The target was the carbohydrate binding protein with a CBMX2 domain from Dielma fastidiosa.

Target sequence: MTFVVAEGNVSAIKNHTATVNPANYTIENGTISFTVEYLETLSVGEKNLTVITDKGNVPLKIIVVDTE

Starting nanobody, numbered sequentially along the chain: QVQLVESGGGSVQAGGSLRLSCAASGSISRGLSLGWFRQAPGKEREGVAALDQDDGSPYYANSVKGRFTVSLDNAKNTVYLQMNSLKPEDTALYYCAAVRLVVTRRGFILTVDYWGQGTQVTVSA

A model of the two together, with the target as the first chain:
Amino acid sequence: MTFVVAEGNVSAIKNHTATVNPANYTIENGTISFTVEYLETLSVGEKNLTVITDKGNVPLKIIVVDTE
Amino acid sequence: QVQLVESGGGSVQAGGSLRLSCAASGSISRGLSLGWFRQAPGKEREGVAALDQDDGSPYYANSVKGRFTVSLDNAKNTVYLQMNSLKPEDTALYYCAAVRLVVTRRGFILTVDYWGQGTQVTVSA
């Protein structure tokens, strides 16, 4: 799953106060790509992550839908 | 930028049907899919259904499986949500959205690039 950051260089991603392990994503040309393995750890519902950049924090919403 | 316009909302009695439409203007072919969301008063917005732009596969939240059908009319650049066997708990503001989609073992995950304005669906007993 990808998310595009318009400006700035990403230094971290936070889930609330917890730092997302960098092994769970890659960053290329302002594009964040999460692993499917990480995404499968997320509970159902709306997740509000914060992308920390040198130009400010960017909110990132992930909506997890359970089909089972 | 793409613009999304929902229509087809309204009031129906329980057991009834509605078909929502989402007309997309502009280019949506940048690897984006279309999804349907809903938000009932006092609740979080939740994903309802999505259509994968890559292979055309539909995905549904467990709460709507067997009752709702998502489809695409490529000629009209329009996505539909056919809602059958409606229940009062389906009452919500329904949103079309341009989304990025990932399929997981237990479901699917969406991030939203663009929201529509929403169309109200009210199901009375």

All structures and binding outcomes described here were computed rather than measured.

## Step 1: Positions 104 and 105

T104Y and R105N, both in the binder's CDR3 loop, were predicted to loosen its grip. Thr104 and Arg105 had rested against the target's helical Glu40, with the Arg105 backbone donating a hydrogen bond. The variant could not be placed reliably, so its contacts were unknown. A bulky ring, or the loss of positive charge beside an acid, may have been responsible. The starting design remained the running best.

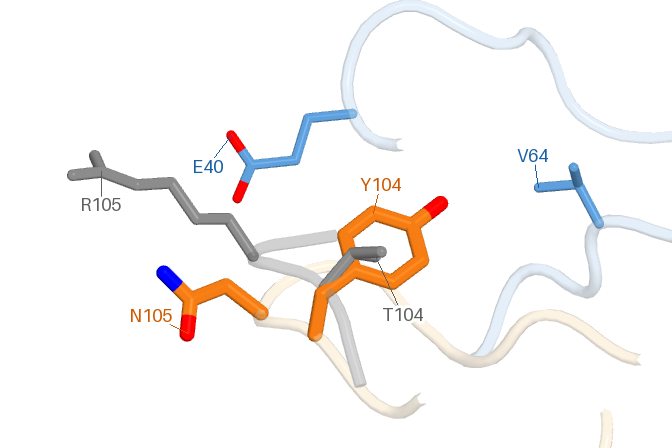
T104Y and R105N near target Glu40 and Val64, with old side chains in gray, new ones in orange and target residues in blue. These views use one predicted model apiece and draw its polar contacts as dashes; the discussion ignores those that don't recur across predictions.

## Step 2: Positions 107 and 110

The G107D, L110I variant was expected to bind less tightly than the running best. In CDR3, Gly107 had only grazed target Val65 and Thr67, while Leu110 had paired its backbone with the strand residue Ile63. No dependable model of the complex emerged. Aspartate may have been unwelcome on this acidic target, but its effect could not be separated from the isoleucine's. Neither was kept.

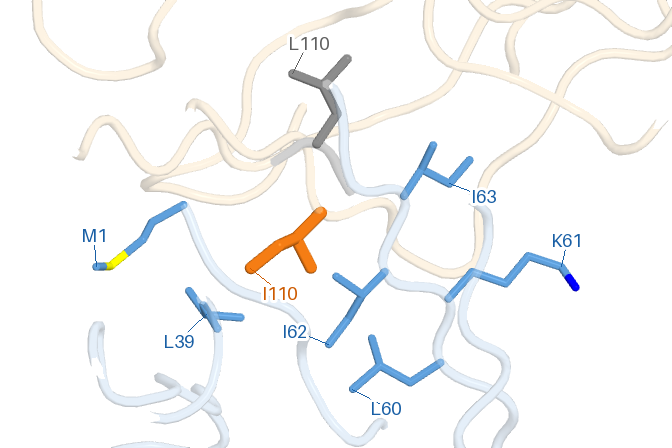
L110I near target Met1, Lys61, Ile62 and Ile63.

## Step 3: Positions 107 and 113

With G107R and D113H, expected binding was stronger than the running best's. Arg107 reached where glycine could not, lying against target Val64 and hydrogen-bonding to the backbone of Leu42. Further along CDR3, Asp113 had made no lasting contact, whereas His113 rested on target Phe3.

The interface also spread. Binder Arg100 bonded to target Thr2, Val112 paired its backbone with target Lys61, and framework Trp115 met target Ile63, although Thr111 lost touch with target Ile62. Both substitutions made the binder's charge more positive, which plausibly suited the target, and both were carried forward.

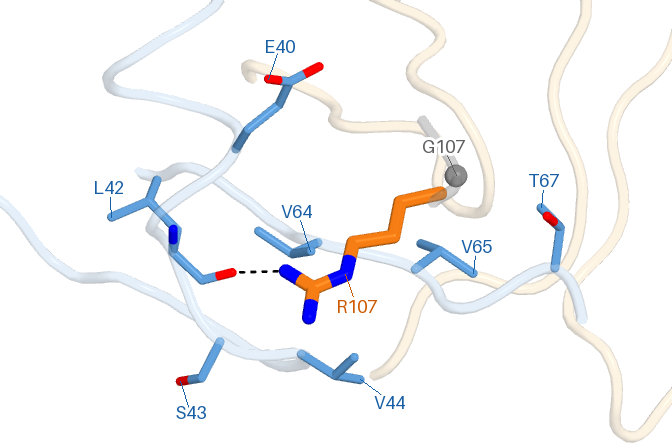
G107R near target Leu42, Val64, Val65 and Thr67.

## Step 4: Positions 102 and 110

Computed against the running best, V102T with L110I was strongly negative for binding and yielded no trustworthy arrangement of the chains. Val102, in CDR3, had lain against target Met1 and Leu39, a greasy patch that would offer a threonine hydroxyl little. Yet L110I, at the backbone pairing with target Ile63, had now appeared in two setbacks and was also suspect. Both were dropped.

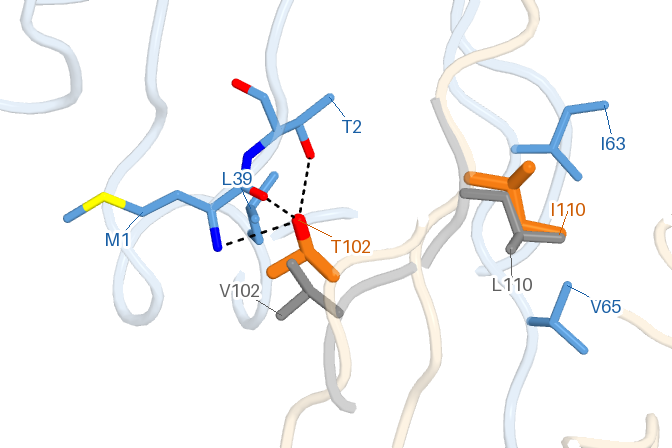
L110I and V102T near target Met1, Leu39 and Ile63.

## Step 5: Positions 106 and 107

For R106K with R107L, the predicted verdict was a loss. Lys106 kept the main-chain pairing with target Thr67 and touched Glu68, but a second hydrogen bond to Thr67 disappeared. Leu107 still covered target Val64 but had no polar tip for the Leu42 backbone. Framework Tyr60 and Lys65 gained bonds to target Thr67, and binder Glu44 moved clear of the like-charged target Glu46. These gains apparently did not compensate, and the arginines stayed.

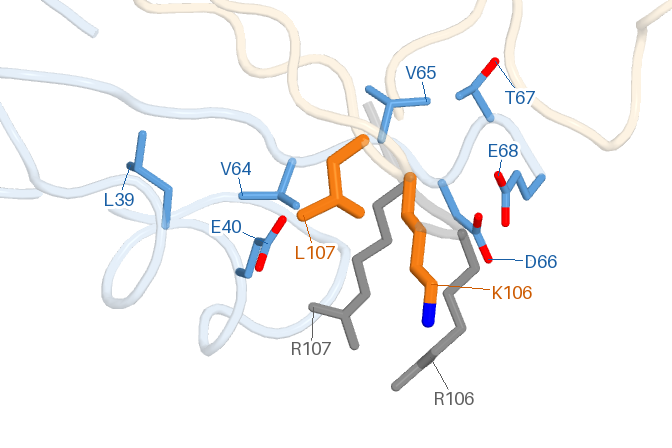
R107L and R106K near target Val64, Thr67 and Glu68.

## Step 6: Positions 107 and 110

The modelled grip of the R107M, L110F variant loosened sharply, and its position on the target was uncertain. Methionine could not supply the arginine's side-chain hydrogen bond to target Leu42, and a phenyl ring at 110 may have crowded the backbone pairing with target Ile63. Both explanations were inferences from the earlier structure. The running best was unchanged.

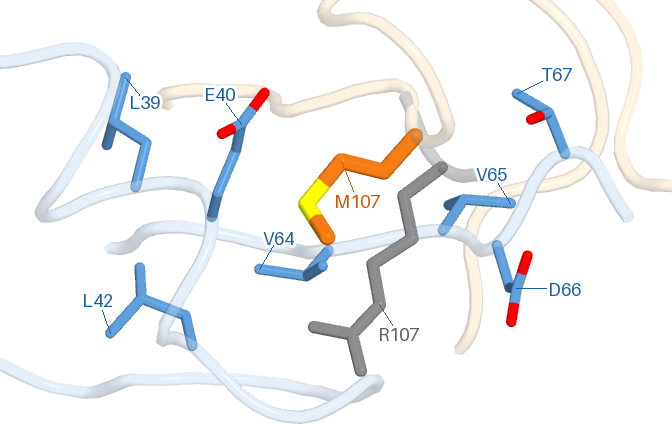
R107M near target Glu40, Leu42 and Val64.

## Step 7: Positions 100 and 107

R100L with R107V was predicted to bind less tightly than the running best. In CDR3, Leu100 touched target Met1 and Thr2 but lost arginine's hydrogen bond to Thr2. Val107 lay against target Val64 and Val65 but gave up the bond to Leu42. Framework Asn62 gained a bond to the target's Glu68 backbone. Nonpolar contact seemed a poor exchange for these charged hydrogen-bond donors, and neither substitution was retained.

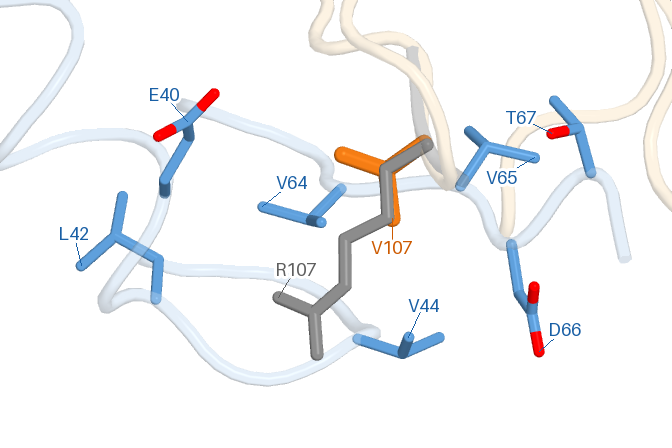
R107V near target Leu42, Val64 and Val65.

## Step 8: Positions 106 and 111

For R106G with T111L, the expectation was stronger binding than the running best's. Gly106 preserved the hydrogen bonds to target Thr67, which needed only the binder's main chain. Thr111 had touched target Met1 and Phe3, and Leu111 extended to Leu60 and Ile62 as well. Binder Arg107 added a bond to the target's Glu40 backbone. Fuller burial in a hydrophobic hollow was the likeliest benefit, though glycine's flexibility may have contributed. The pair joined the running best.

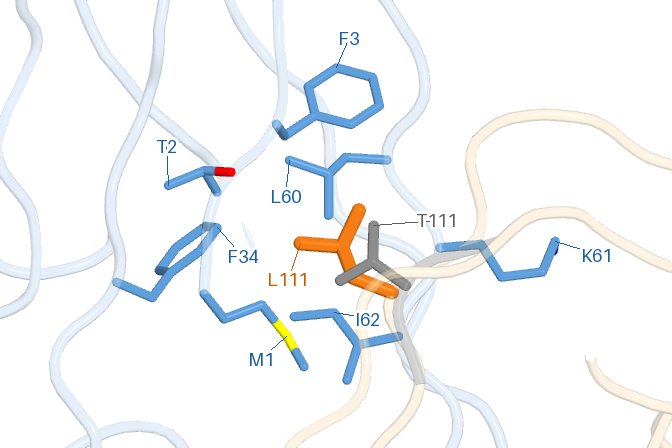
T111L among target Met1, Phe3, Leu60 and Ile62.

## Step 9: Positions 104 and 110

The computed outcome for T104L with L110T was positive for binding. Leu104 kept threonine's contact with target Glu40 and added the nonpolar Leu39, which binder Val102 also touched again. Thr110 retained the main-chain pairing with target Ile63, and its hydroxyl made a further bond to that residue's backbone. The bonds from binder Arg100 to target Thr2 and from Arg107 to target Glu40 were lost. Both substitutions were adopted, with their separate shares unresolved.

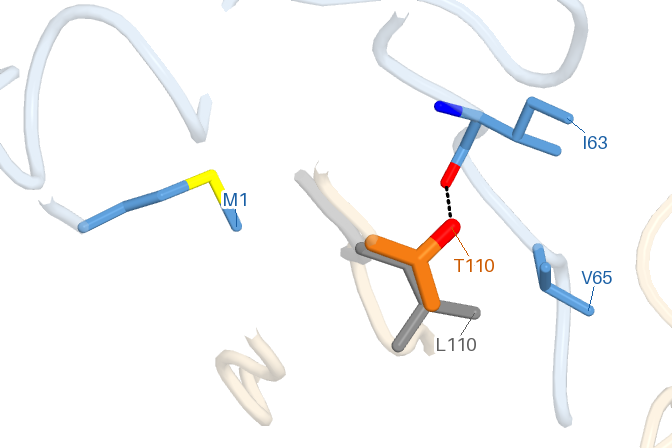
L110T near target Met1, Ile63 and Val65.

## Step 10: Positions 29 and 110

S29P with T110V drew a neutral verdict in the predictions. Position 29, in CDR1, made no persistent target contact as serine or proline. Val110, similar in shape to threonine, kept the backbone pairing and exchanged the hydroxyl's bond for nonpolar contact with target Ile63. This suggested that the hydroxyl was not essential. The running best kept Ser29 and Thr110.

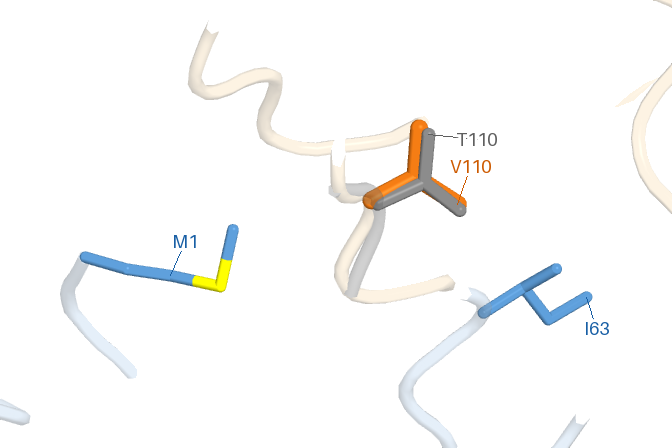
T110V near target Met1 and Ile63.

## Step 11: Positions 106, 109 and 111

G106Y, I109F and L111I together loosened the predicted grip. Tyr106 kept the bonds to target Thr67 and reached Glu68. Phe109 met the same target residues as isoleucine had, Met1, Leu39 and Val64, while Ile111 added target Phe34. Binder Arg107 even formed a salt bridge with target Asp66.

However, binder Val102 left target Leu39, Leu104 shifted from target Glu40 to Val36, and framework Asn62 left target Thr67. The larger side chains may have displaced the loop, but the contacts gave no clear explanation. None was kept.

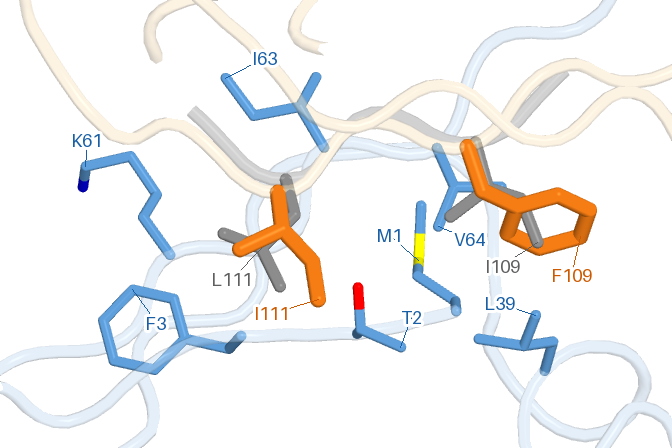
L111I and I109F near target Met1, Phe3, Leu39 and Val64.

## Step 12: Positions 102 and 107

The V102I, R107Y variant was expected to bind more weakly than the running best. Ile102 touched target Met1 and Leu39 just as valine had, while neighboring Leu104 lost Leu39. Tyr107 lay against target Val44 and Val64 and kept a main-chain bond to Thr67, but not the bond to Leu42. Every replacement for Arg107 had accompanied a setback, though always alongside another substitution. Both changes were discarded.

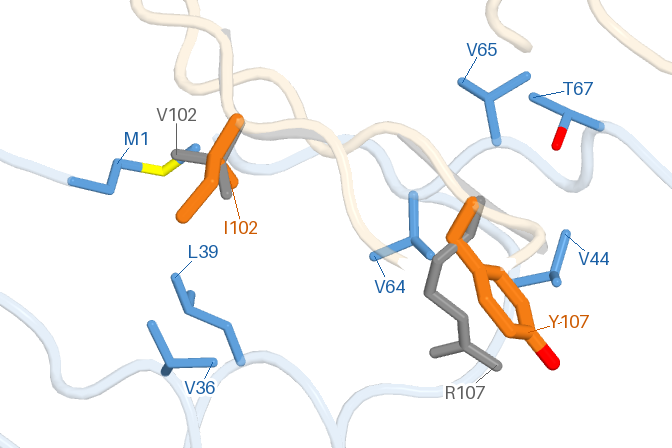
R107Y and V102I near target Met1, Leu39, Val44 and Val64.

## Step 13: Positions 108 and 109

With F108K and I109K, expected binding fell far below the running best's, and no credible bound structure was obtained. In mid-CDR3, Phe108 had paired its backbone with target Val65 and covered Val65 and Thr67, while Ile109 had sat against target Met1, Leu39 and Val64. Burying charges on these largely nonpolar surfaces was probably costly, whatever the target's overall acidity. The lysines were rejected.

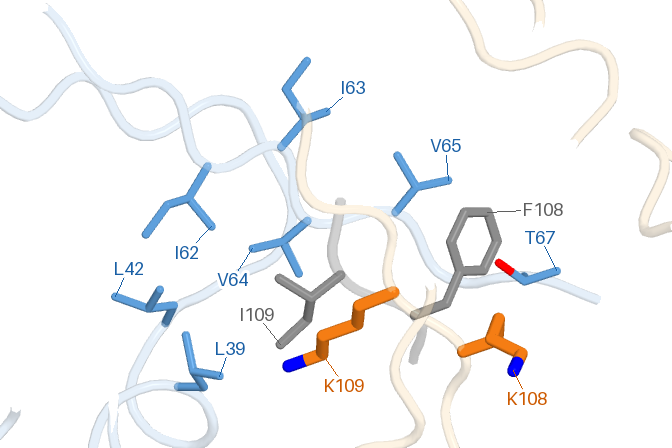
I109K and F108K near target Leu39, Val64, Val65 and Thr67.

## Step 14: Positions 34, 102 and 109

Computed against the running best, L34M, V102L and I109V were positive for binding. Position 34, in CDR1, had no stable target contact before or after. Leu102 left target Met1 and spanned the helical Val36 and Leu39, while the smaller Val109 gave up Leu39 but held Met1 and Val64. One side chain growing as the other shrank may have improved their joint fit.

Binder Leu111 now reached target Phe34, and Arg100 touched target Met1 and regained its bond to Thr2. Leu104 lost target Leu39, and Arg107 lost target Val64. All three substitutions were carried forward.

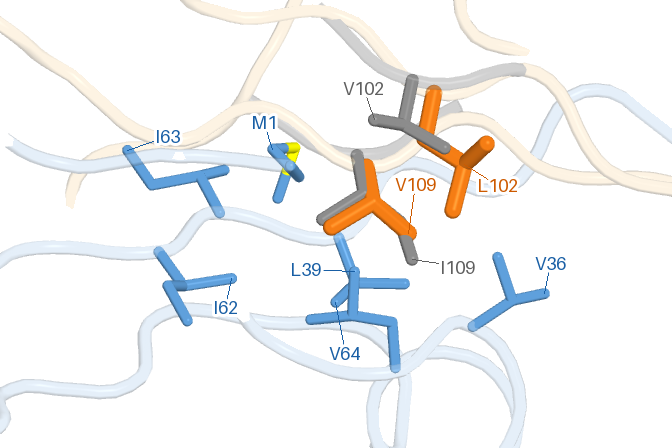
I109V and L102's substitution, V102L, near target Met1, Val36, Leu39 and Val64.

## Step 15: Positions 108 and 111

The predicted verdict on F108L with L111Y was a large loss. Leu108 maintained the pairing and contact with target Val65 but did not reach Thr67. Tyr111 retained target Phe3 and Leu60 while losing Met1, Phe34 and Ile62, suggesting that its polar-tipped ring fitted the hollow badly. Binder Arg100 also let go of target Met1 and Thr2. The running best stood.

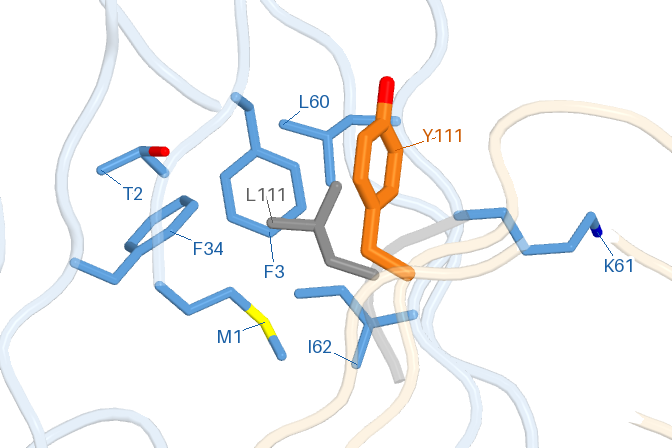
L111Y among target Met1, Phe3, Phe34, Leu60 and Ile62.

## Step 16: Positions 100 and 108

R100F with F108A greatly loosened the modelled grip. Phe100 touched target Met1 but could not hydrogen-bond to Thr2, and binder His113 lost its own bond to the Thr2 backbone. Ala108 kept the main-chain pairing with target Val65 but no longer covered Val65 or Thr67. Backbone pairing alone appeared insufficient, although the losses around Thr2 may also have mattered. Neither substitution was kept.

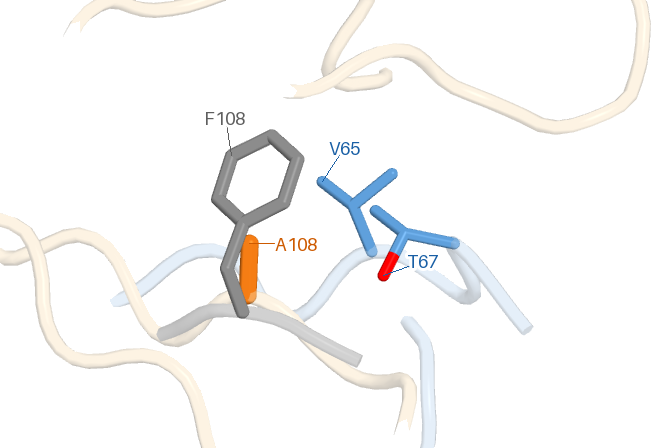
F108A beside target Val65 and Thr67.

## Step 17: Positions 102, 108 and 111

The L102M, F108D, L111W variant was predicted to bind far less tightly than the running best, and its placement was unreliable. Aspartate replaced the ring over target Val65 and Thr67 with a negative charge, and tryptophan may have overfilled the hollow around target Phe3. Methionine, replacing the leucine on target Val36 and Leu39, was the mildest change, but blame could not be apportioned. All were dropped.

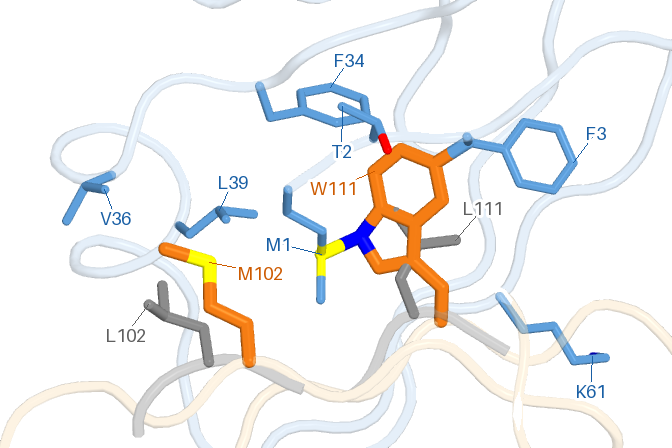
L111W and L102M near target Phe3, Phe34, Val36 and Leu39.

## Step 18: Positions 110 and 112

For T110V with V112I, expected binding was weaker than the running best's. Both backbone pairings survived. Val110 again traded a hydrogen bond for nonpolar contact with target Ile63, and Ile112 added contact with target Lys61 and Ile63. Next door, binder His113 lost both target Thr2 and Phe3. Since T110V had been tolerated in step 10, the bulkier Ile112 was the likelier cause, although the background had changed. Neither was adopted.

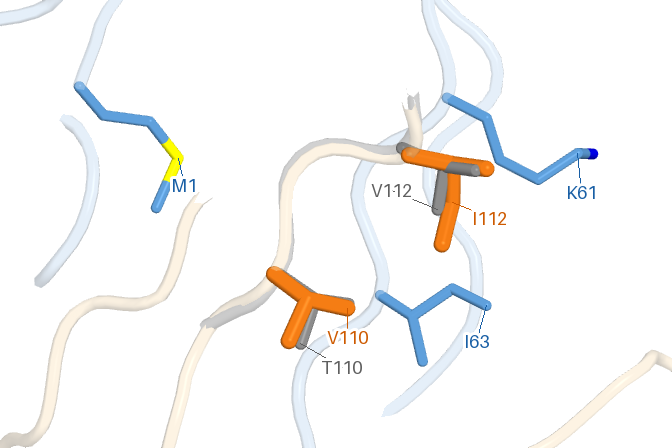
T110V and V112I near target Met1, Lys61 and Ile63.

## What the predictions favored

The overall best came from step 14 and carried L34M, V102L, T104L, R106G, G107R, I109V, L110T, T111L and D113H. It was predicted to bind far better than the starting design, with a confidently modelled interface.

Final sequence: QVQLVESGGGSVQAGGSLRLSCAASGSISRGLSMGWFRQAPGKEREGVAALDQDDGSPYYANSVKGRFTVSLDNAKNTVYLQMNSLKPEDTALYYCAAVRLLVLRGRFVTLVHYWGQGTQVTVSA

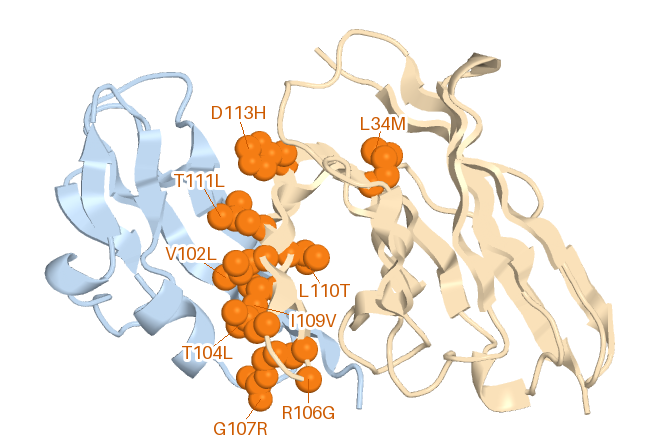
The final complex, with the target in pale blue, the binder in pale orange and side chains that differ from the start as orange spheres.

The predictions favored a CDR3 laid along the target's last strand, with the backbones of binder residues 106, 108, 110 and 112 paired to target Thr67, Val65, Ile63 and Lys61. Glycine sufficed at 106, and compact threonine or valine suited 110 and valine 112. Framework Phe37 and Trp115 covered target Ile63, while Asn62 and Lys65 held the target's tail.

Nonpolar side chains of the right size were preferred around this pairing: Leu111 in the hollow of target Met1, Phe3, Phe34, Leu60 and Ile62, Phe108 over Val65 and Thr67, Val109 against Met1 and Val64, and Leu102 and Leu104 on the helix. At the edges, the models favored hydrogen-bond donors, with Arg107 reaching the target's Leu42 backbone and Arg100 and His113 engaging Thr2.

Because substitutions came in groups, the cautions remained inferences. The predictions argued against charges at 108 and 109, smaller residues at 108, large rings at 111, isoleucine or phenylalanine at 110, and exchanging the arginines at 100 and 107 for uncharged side chains.